Designing an antibody Fv against a bacterial PIN domain protein

How can a binder cover a surface where charged and amide side chains lie among alanines, leucines and a phenylalanine? Burying nonpolar groups is favorable, but polar groups stripped of water need new partners. This is the problem posed by the target, a mostly helical site on a bacterial PIN domain-containing protein. All structures here are computed, so every effect on binding is a prediction rather than a measurement.

Target sequence: MIVPGRFVLDTNVIVSGVLQPESAPRRAMLEAQQRGQLLASQDTLDELQNVLSRSRFDRLASAAKRAQLFDEYLANVELILVVSPIRACRDPRDDKFLALAYDGRADALITGDDDLLALHPFHGIAILSPTDYLEKP

Starting Fv: VH: EVKLEESGGGLVQPGGSMKLSCAASGFSFIYRQMDWVRQSPEKGLEWVAEIQNKNKNYATNYAESVKGRFTISRDDSRSVVYLQMNNLKPEDTGIYYCTGAALAYWGQGTTLTVSS VL: DIVLTQSPASLAVSLGQRATISCRASESITDDGALYLNWFQQKAGQPPKFLIYAASLLESGVPARFSGSGSGTDFSLIIHPVEEDDTAVYFCQQEYSSRYTFGGGTKLEIK

Predicted complex (target, then binder):
Amino acid sequence: MIVPGRFVLDTNVIVSGVLQPESAPRRAMLEAQQRGQLLASQDTLDELQNVLSRSRFDRLASAAKRAQLFDEYLANVELILVVSPIRACRDPRDDKFLALAYDGRADALITGDDDLLALHPFHGIAILSPTDYLEKP
Amino acid sequence: EVKLEESGGGLVQPGGSMKLSCAASGFSFIYRQMDWVRQSPEKGLEWVAEIQNKNKNYATNYAESVKGRFTISRDDSRSVVYLQMNNLKPEDTGIYYCTGAALAYWGQGTTLTVSS
Amino acid sequence: DIVLTQSPASLAVSLGQRATISCRASESITDDGALYLNWFQQKAGQPPKFLIYAASLLESGVPARFSGSGSGTDFSLIIHPVEEDDTAVYFCQQEYSSRYTFGGGTKLEIK
Repeated sequence: MIVPGRFVLDTNVIVSGVLQPESAPRRAMLEAQQRGQLLASQDTLDELQNVLSRSRFDRLASAAKRAQLFDEYLANVELILVVSPIRACRDPRDDKFLALAYDGRADALITGDDDLLALHPFHGIAILSPTDYLEKP
Repeated sequence: EVKLEESGGGLVQPGGSMKLSCAASGFSFIYRQMDWVRQSPEKGLEWVAEIQNKNKNYATNYAESVKGRFTISRDDSRSVVYLQMNNLKPEDTGIYYCTGAALAYWGQGTTLTVSS
Repeated sequence: DIVLTQSPASLAVSLGQRATISCRASESITDDGALYLNWFQQKAGQPPKFLIYAASLLESGVPARFSGSGSGTDFSLIIHPVEEDDTAVYFCQQEYSSRYTFGGGTKLEIK
């Protein structure tokens, strides 16, 4: 596998990607979908839904619209059963993205989180910002 | 494709009971609040009841006009919402719509007529 | 509960003209830049269909001749130019409260 890939996006990249059409996270999400397969786990989907349901996003899109955007994202991911007990992050709640990337055999994890970025590379998985992902095929 | 299919409507006498069902598919039902909305010529569109998802402990809320008489429930394993309606009154006559995801999704409705 | 008062109750408009429908809330349904007012279109024999959310944002597939505006307690739906397909009843709906309420509806007819 040289060009097509398997990609994990952290929650903030997805939220910005679906709500902000002219953002680097949006462009990175579209590029990853064109180049390969987005991955998710039950835990990352649960976190995404929890974040998208917050009232601070009401002025960007209605609750109804955010539910529709979640369902569109869900229709385009491969669901991974995560079993590996990864504990590498300062915030243990972020370990789910590494575990997903590891068990899903991801080529890259795309995140703006400096604590995750500092772990690059992780077991052969690239950890990239949206901007850095967009600069490299 | 999103589908909400209501069933269980019909003719019932005042004081009677009826149970509506709504089969859902094509969306993330387990994450969504589900609602019943009814419509009559006299009152227009009227929200009836809500049931929250599991993360909010399936909390329910009701319009004052039906509180104590109606019970909303859901079965996440079957993706079904129910509305148990007791002590029905002529004022409850209307088309009952199953709705989901903060009114993003609507069924075709099922008609309830409460009349002697 | 928040009362939504629509006006007019019915409206007859010539093809190509402007239709304006008003919705007034009994208390402000705007908070921190979020506008909790939606518009639905209902054609005969069909359930209501989402038309506009957040007072002014068009649902997918809704033609640009529909527009919405307003804030606080006063909101408007404008249809310009009116076409034959726009014959329907239009409802405003608030989601500021989880106890959703609807306006009484405005029947639009083409004369």

H: marks heavy-chain residues, L: marks light-chain residues, and unprefixed residues belong to the target. Numbering is sequential along each chain. Each mutant is built from and compared with the reference, the best design so far, which is initially the starting Fv.

1. Problem: L:Asp32 in CDR-L1 grazes Arg59, and L:Glu95 in CDR-L3 grazes Ser62. Would changing L:Asp32 to Thr and L:Glu95 to Asp outcompete the reference? Solution: No, it is predicted to lose. L:Thr32 makes a backbone hydrogen bond to Arg59, while L:Asp95 has no lasting contact. Removing a negative charge near arginine may cost more than that bond returns, but the changes are not tested separately.

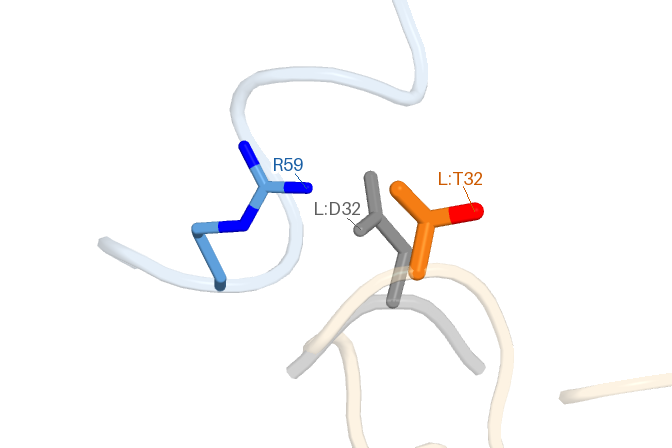
L:Asp32 to Thr beside Arg59, with the old side chain gray, the new one orange and target residues blue. The close-ups each come from a single predicted structure, whose polar contacts are dashed; only those that persist from model to model count as bonds in the text.

2. Problem: H:Ala104 in CDR-H3 rests against Ala64. Is H:Ala104 to Ser better, worse or the same for binding? Solution: Far worse, by prediction. The mutant has no reliable modeled placement on the target. Since only a hydroxyl is added, this spot probably has little room, or no partner, for a polar group.

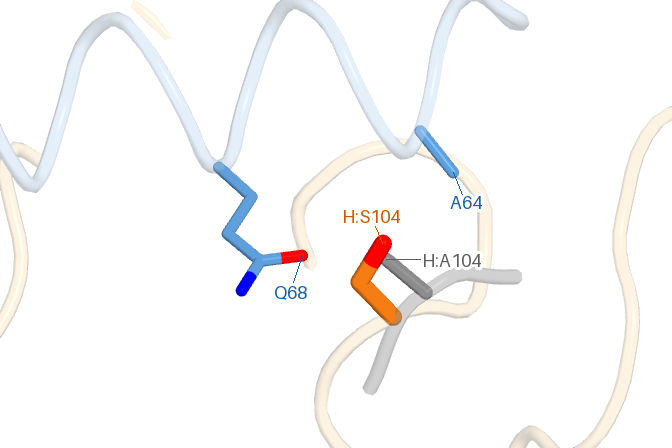
H:Ala104 to Ser, with Ala64 and Gln68.

3. Problem: H:Tyr31 in CDR-H1 hydrogen-bonds to Gln42 and Asp46 and lies against Asp46, Gln49 and Phe70; H:Ala104 meets Ala64. Would a mutant with H:Tyr31 to Asp and H:Ala104 to Gln be preferred? Solution: No, the reference is predicted to bind far better. No dependable complex emerges. Aspartate gives up the ring and may repel Asp46, while glutamine may crowd Ala64; either could be responsible.

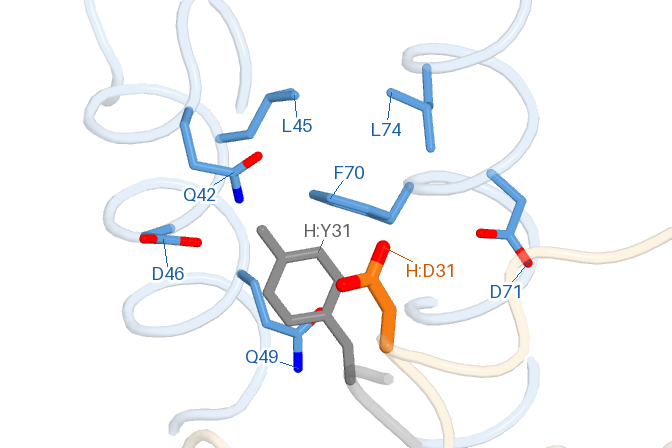
H:Tyr31 to Asp, laid onto the earlier pose, near Gln42, Asp46, Gln49 and Phe70.

4. Problem: L:Ala34 in CDR-L1 nestles against Asp58 and Arg59. How does L:Ala34 to Gly rate? Solution: Most likely very harmful to predicted binding. Glycine holds no stable contact. Framework residue L:Tyr53 gains Ala61, but L:Tyr36 loses its hydrogen bond to Asp58 and H:Ser28 leaves Phe70. The methyl group plausibly both fills space and steadies the loop.

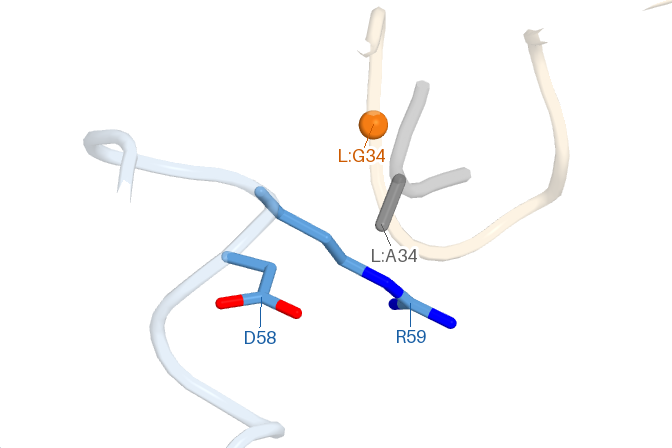
L:Ala34 to Gly, with Asp58 and Arg59.

5. Problem: H:Phe27 in CDR-H1 brushes Asp71, and L:Tyr53 lies across Ser62 and Lys65. Do H:Phe27 to Thr and L:Tyr53 to Trp make a weaker or stronger partner? Solution: Much weaker, the modeling suggests. The binding arrangement becomes uncertain. Tryptophan may be too bulky here, or CDR-H1 may need phenylalanine to hold its shape.

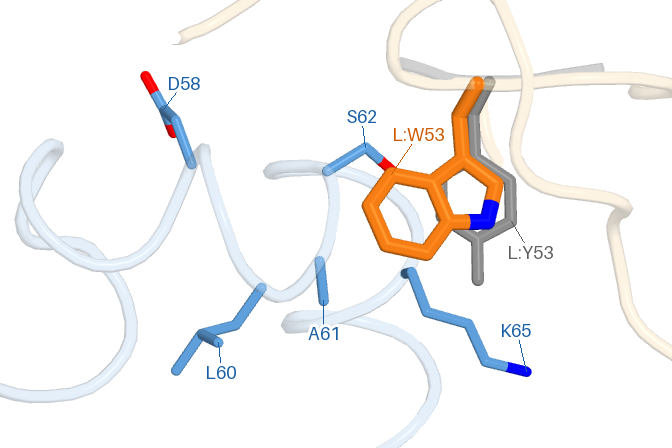
L:Tyr53 to Trp, near Ala61, Ser62 and Lys65.

6. Problem: H:Ala104 sits against Ala64, and L:Glu95 lightly touches Ser62. Would H:Ala104 to Asn with L:Glu95 to Met outcompete the reference? Solution: No, it is expected to lose by a wide margin. The Fv cannot be placed with confidence. As with serine, a larger polar group facing Ala64 is a likely cause, though methionine may contribute.

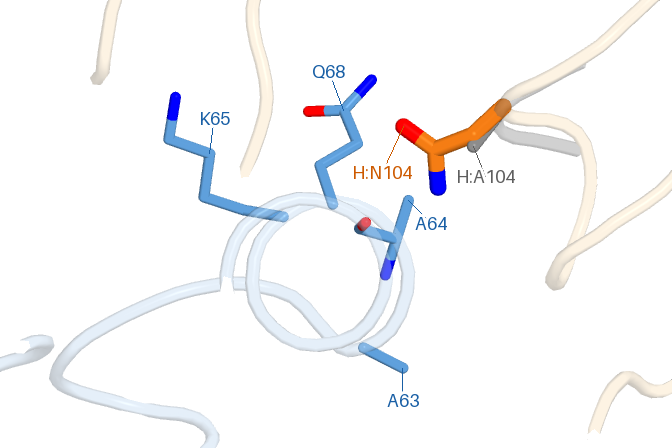
H:Ala104 to Asn, laid onto the earlier pose, near Ala63, Ala64, Lys65 and Gln68.

7. Problem: L:Leu57 in CDR-L2 skims Leu60, while H:Ala104 contacts Ala64. Is a mutant with H:Ala104 to Asp and L:Leu57 to Tyr better, worse or the same? Solution: Predicted binding is far worse, and no trustworthy pose results. Burying a carboxylate against a methyl group should be costly, consistent with the other changes at H:Ala104. The tyrosine's own effect is unknown.

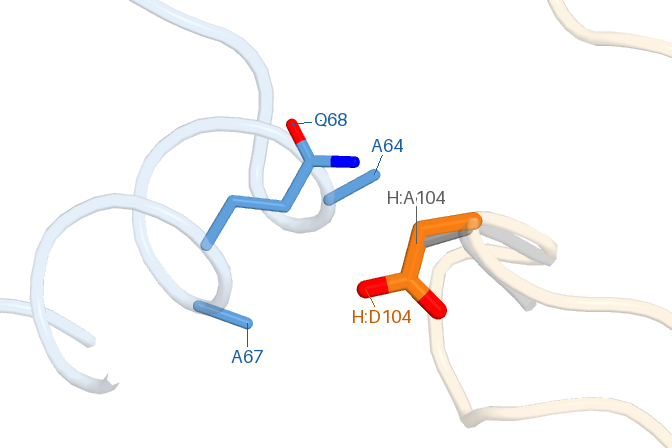
H:Ala104 to Asp, laid onto the earlier pose, near Ala64, Ala67 and Gln68.

8. Problem: H:Ser28 in CDR-H1 touches Phe70 and hydrogen-bonds to Asp71 through side chain and backbone. H:Ala101 in CDR-H3 grazes Ala64 and Ala67. Would H:Ser28 to Gly with H:Ala101 to Gly be preferred? Solution: Yes, it is predicted to bind better and becomes the reference, carrying both glycines forward. H:Gly28 keeps only the backbone bond, and H:Gly101 skims Ala63, Ala64 and Ala67. H:Phe27 now presses against Asp71, while H:Tyr31 loses its bond to Asp46. Smaller residues may let the loops settle closer, though neither change can be credited alone.

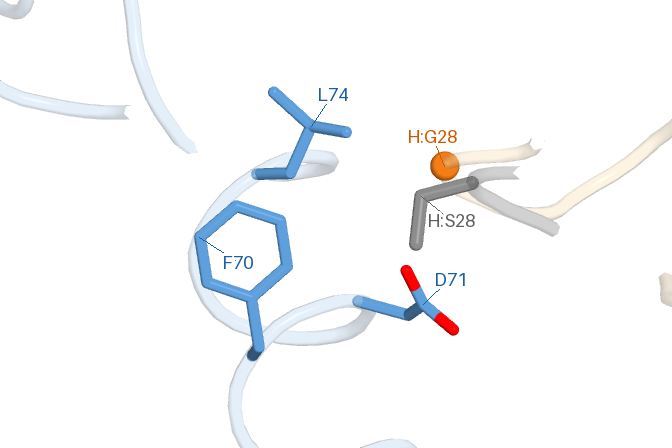
H:Ser28 to Gly, with Phe70, Asp71 and Leu74.

9. Problem: H:Arg32 in CDR-H1 hydrogen-bonds to Gln49, covers Ala67 and forms a salt bridge with Asp71. H:Gln52 in CDR-H2 has no regular contact. How do H:Arg32 to Tyr and H:Gln52 to Glu rate together? Solution: Most likely very harmful, as modeled. No convincing pose is found. Tyrosine's long, rigid side chain may fit poorly, or glutamate may be unwelcome near the acidic Asp46 and Asp71.

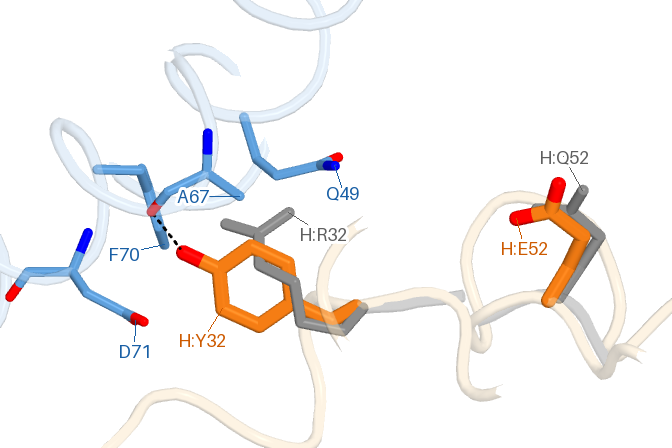
H:Arg32 to Tyr and H:Gln52 to Glu, with Gln49, Ala67, Phe70 and Asp71.

10. Problem: L:Tyr96 in CDR-L3 makes no persistent contact with the target. Does L:Tyr96 to Lys give a weaker or stronger partner? Solution: Apparently neither; predicted binding is about the same, and the reference keeps tyrosine. Lysine also stays clear of the target, which probably explains why so different a side chain matters so little.

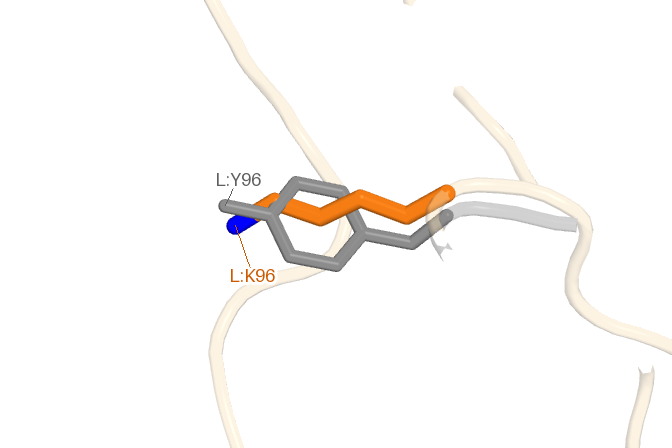
L:Tyr96 to Lys, with no target residue close enough to be drawn.

11. Problem: L:Ala34 lies against Asp58 and Arg59, and L:Glu95 brushes Ser62 and Ala63. Would L:Ala34 to Arg with L:Glu95 to Val outcompete the reference? Solution: No, it is predicted to lose badly. Arginine hydrogen-bonds to Ser55, and valine finds no partner. L:Tyr36 leaves Asp58 and H:Ala102 leaves Ala64. In exchange, L:Tyr53 reaches Ala61 and the Asp58 backbone, and H:Arg32 bonds to the Ala67 backbone. Together with the glycine result, this suggests that L:Ala34 occupies an alanine-sized space.

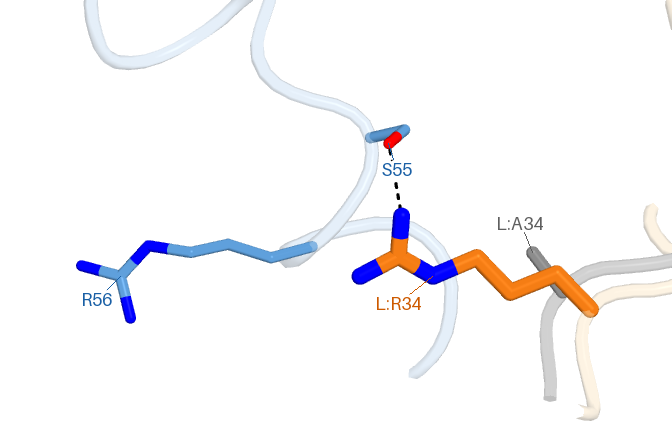
L:Ala34 to Arg, with the old binder laid onto the new pose, near Ser55 and Arg56.

12. Problem: In the current reference, L:Asp32 forms a salt bridge and a backbone hydrogen bond with Arg59. L:Tyr36, also in CDR-L1, leans on Asp58 and hydrogen-bonds to it. Is L:Asp32 to Tyr with L:Tyr36 to Phe better, worse or the same? Solution: Far worse, by prediction, with no reliable docked structure. The mutant lacks the carboxylate for Arg59 and the hydroxyl for Asp58, and either loss may matter.

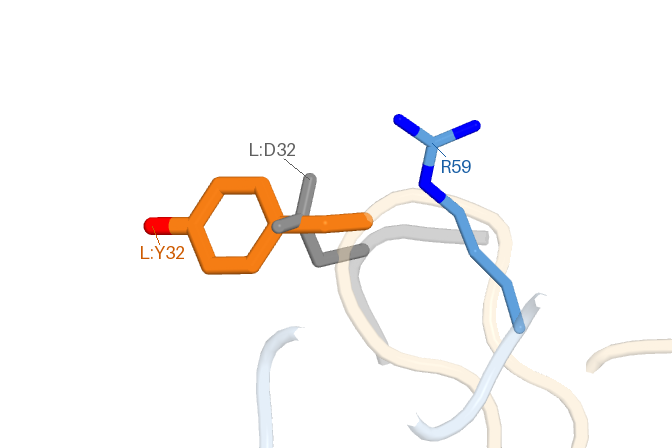
L:Asp32 to Tyr, beside Arg59.

13. Problem: L:Asp32 pairs with Arg59, and L:Tyr36 with Asp58. Would L:Asp32 to Thr with L:Tyr36 to Leu be preferred? Solution: No, the reference is expected to bind far better. Neither new residue holds on to the target; L:Ala34 slips off Asp58 and H:Ala102 off Ala64. New contacts appear from H:Arg32 to the Ala67 backbone, L:Tyr53 to Ala61 and L:Glu59 to Ser62. These seem unable to replace the grip of CDR-L1.

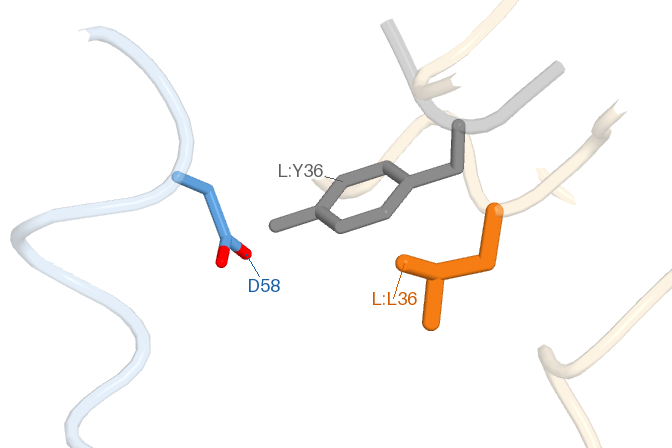
L:Tyr36 to Leu, beside Asp58.

14. Problem: In CDR-L2, L:Leu57 now has no consistent contact, and L:Glu59 just reaches Gln68. How do L:Leu57 to Asn and L:Glu59 to Asn rate together? Solution: Most likely beneficial to predicted binding, and both enter the new reference. L:Asn57 stays off the target, while L:Asn59 hydrogen-bonds to Lys65 and Gln68. L:Phe50 gains Gln68, L:Tyr53 gains Ala61, and H:Asn55 bonds to Asn50. A short amide that both donates and accepts hydrogen bonds plausibly suits this spot, but its effect is not isolated.

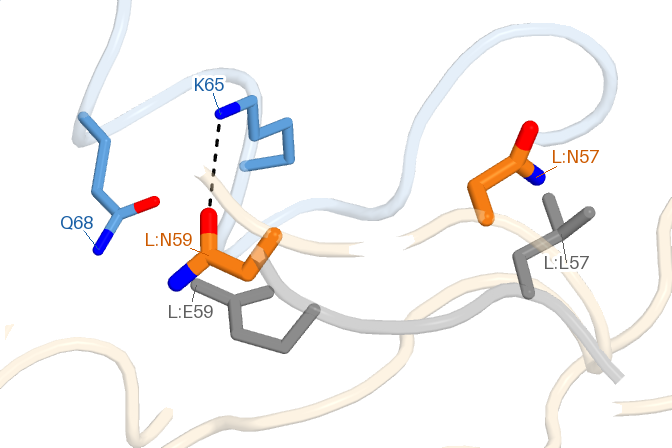
L:Glu59 to Asn and L:Leu57 to Asn, with Lys65 and Gln68.

15. Problem: H:Tyr31 now lies against Leu45, Gln49 and Phe70, hydrogen-bonding to Gln42 and, through its backbone, Gln49. H:Leu103 in CDR-H3 has no stable contact. Do H:Tyr31 to Arg and H:Leu103 to Phe make a weaker or stronger partner? Solution: Much weaker, it appears from the modeling, which yields no credible pose. Arginine, like aspartate earlier, may be a poor substitute for a ring on this partly nonpolar patch, though both are tested alongside another change.

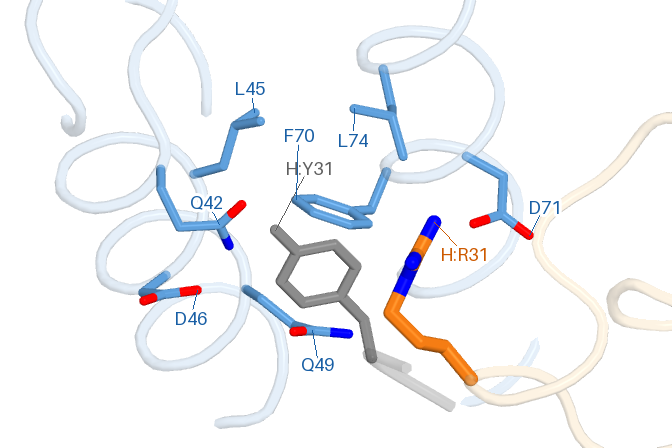
H:Tyr31 to Arg, near Gln42, Leu45, Gln49 and Phe70.

16. Problem: In CDR-H3, H:Ala102 rests on Ala63, while H:Tyr105 lies along Gln68 and hydrogen-bonds to Asp71. Would H:Ala102 to Ser with H:Tyr105 to Pro outcompete the reference? Solution: No, it is predicted to fall far behind. Serine meets Ala63 and Ala64, but proline loses touch with the target. H:Asn53 gains a bond to Gln49, yet H:Arg32 loses its own, H:Asn55 releases Asn50, and H:Ala104 leaves Ala64. Proline is the likelier cause, since it removes the phenol and constrains the backbone.

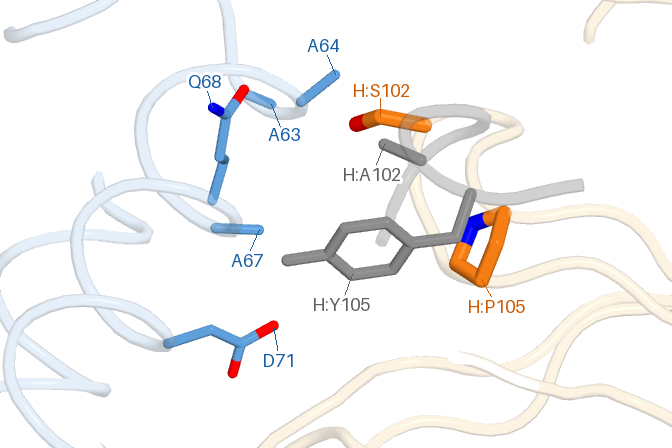
H:Ala102 to Ser and H:Tyr105 to Pro, with Ala63, Ala64, Gln68 and Asp71.

17. Problem: H:Arg32 hydrogen-bonds to Gln49, covers Ala67 and forms its salt bridge with Asp71. Is H:Arg32 to His better, worse or the same? Solution: Better, by prediction, and histidine is kept. It fits against Ala67, Phe70 and Asp71 and hydrogen-bonds to Asp71. H:Asn53 and H:Asn55 now bond to Gln49, the latter giving up Asn50, and L:Phe50 gains Lys65. The compact ring may fit where the longer tyrosine might not, while leaving Gln49 free for CDR-H2.

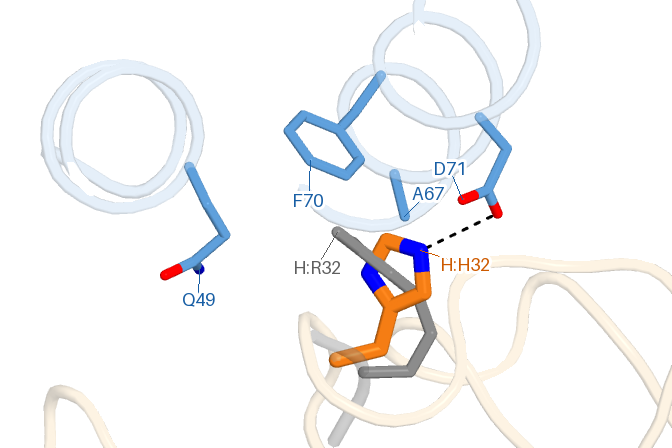
H:Arg32 to His, with Gln49, Ala67, Phe70 and Asp71.

The best design overall combines H:Ser28 to Gly, H:Arg32 to His, H:Ala101 to Gly, L:Leu57 to Asn and L:Glu59 to Asn. Its interface is modeled with confidence, and it is predicted to bind far better than the starting Fv.

Final Fv: VH: EVKLEESGGGLVQPGGSMKLSCAASGFGFIYHQMDWVRQSPEKGLEWVAEIQNKNKNYATNYAESVKGRFTISRDDSRSVVYLQMNNLKPEDTGIYYCTGGALAYWGQGTTLTVSS VL: DIVLTQSPASLAVSLGQRATISCRASESITDDGALYLNWFQQKAGQPPKFLIYAASNLNSGVPARFSGSGSGTDFSLIIHPVEEDDTAVYFCQQEYSSRYTFGGGTKLEIK

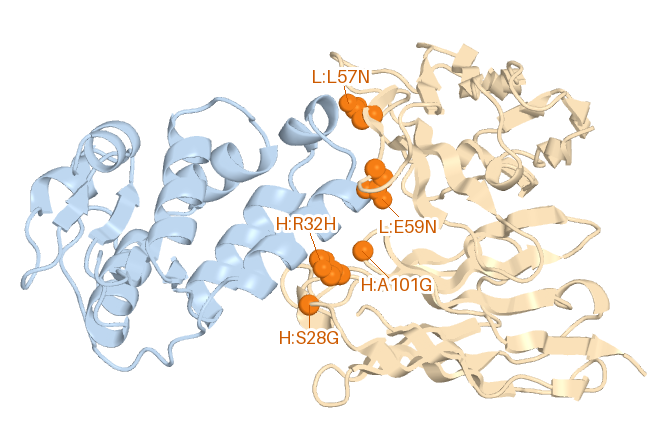
The whole final complex, with the target pale blue, the binder pale orange and side chains that differ from the start as orange spheres.

What does this target want from a binder? The predictions favor small residues facing Ala63, Ala64 and Ala67, especially H:Ala104, along with H:Ala102 and H:Gly101. They favor a ring at H:Tyr31 to cover Leu45, Phe70 and Leu74. Asp71 takes hydrogen bonds from H:His32, H:Tyr105 and the H:Gly28 backbone, with no apparent need for arginine's salt bridge, while H:Asn53 and H:Asn55 supply amides for Gln49.

On the light chain, the predictions favor L:Ala34 against Asp58 and Arg59, the hydroxyl of L:Tyr36 for Asp58, and the rings of L:Phe50 and L:Tyr53 along the stretch from Ala61 to Gln68. L:Asn59 and L:Ser60 provide short polar partners for Lys65, with L:Asn59 also reaching Gln68. Keeping L:Asp32 near Arg59 looks prudent, although it is not a steady contact in the final model.

The predictions argue most clearly against a polar replacement for H:Ala104 or removal of the L:Ala34 methyl group. On evidence from paired changes, they also disfavor arginine at L:Ala34, charged replacements for H:Tyr31, tyrosine in place of H:His32, tryptophan at L:Tyr53, proline at H:Tyr105 and loss of the L:Tyr36 hydroxyl.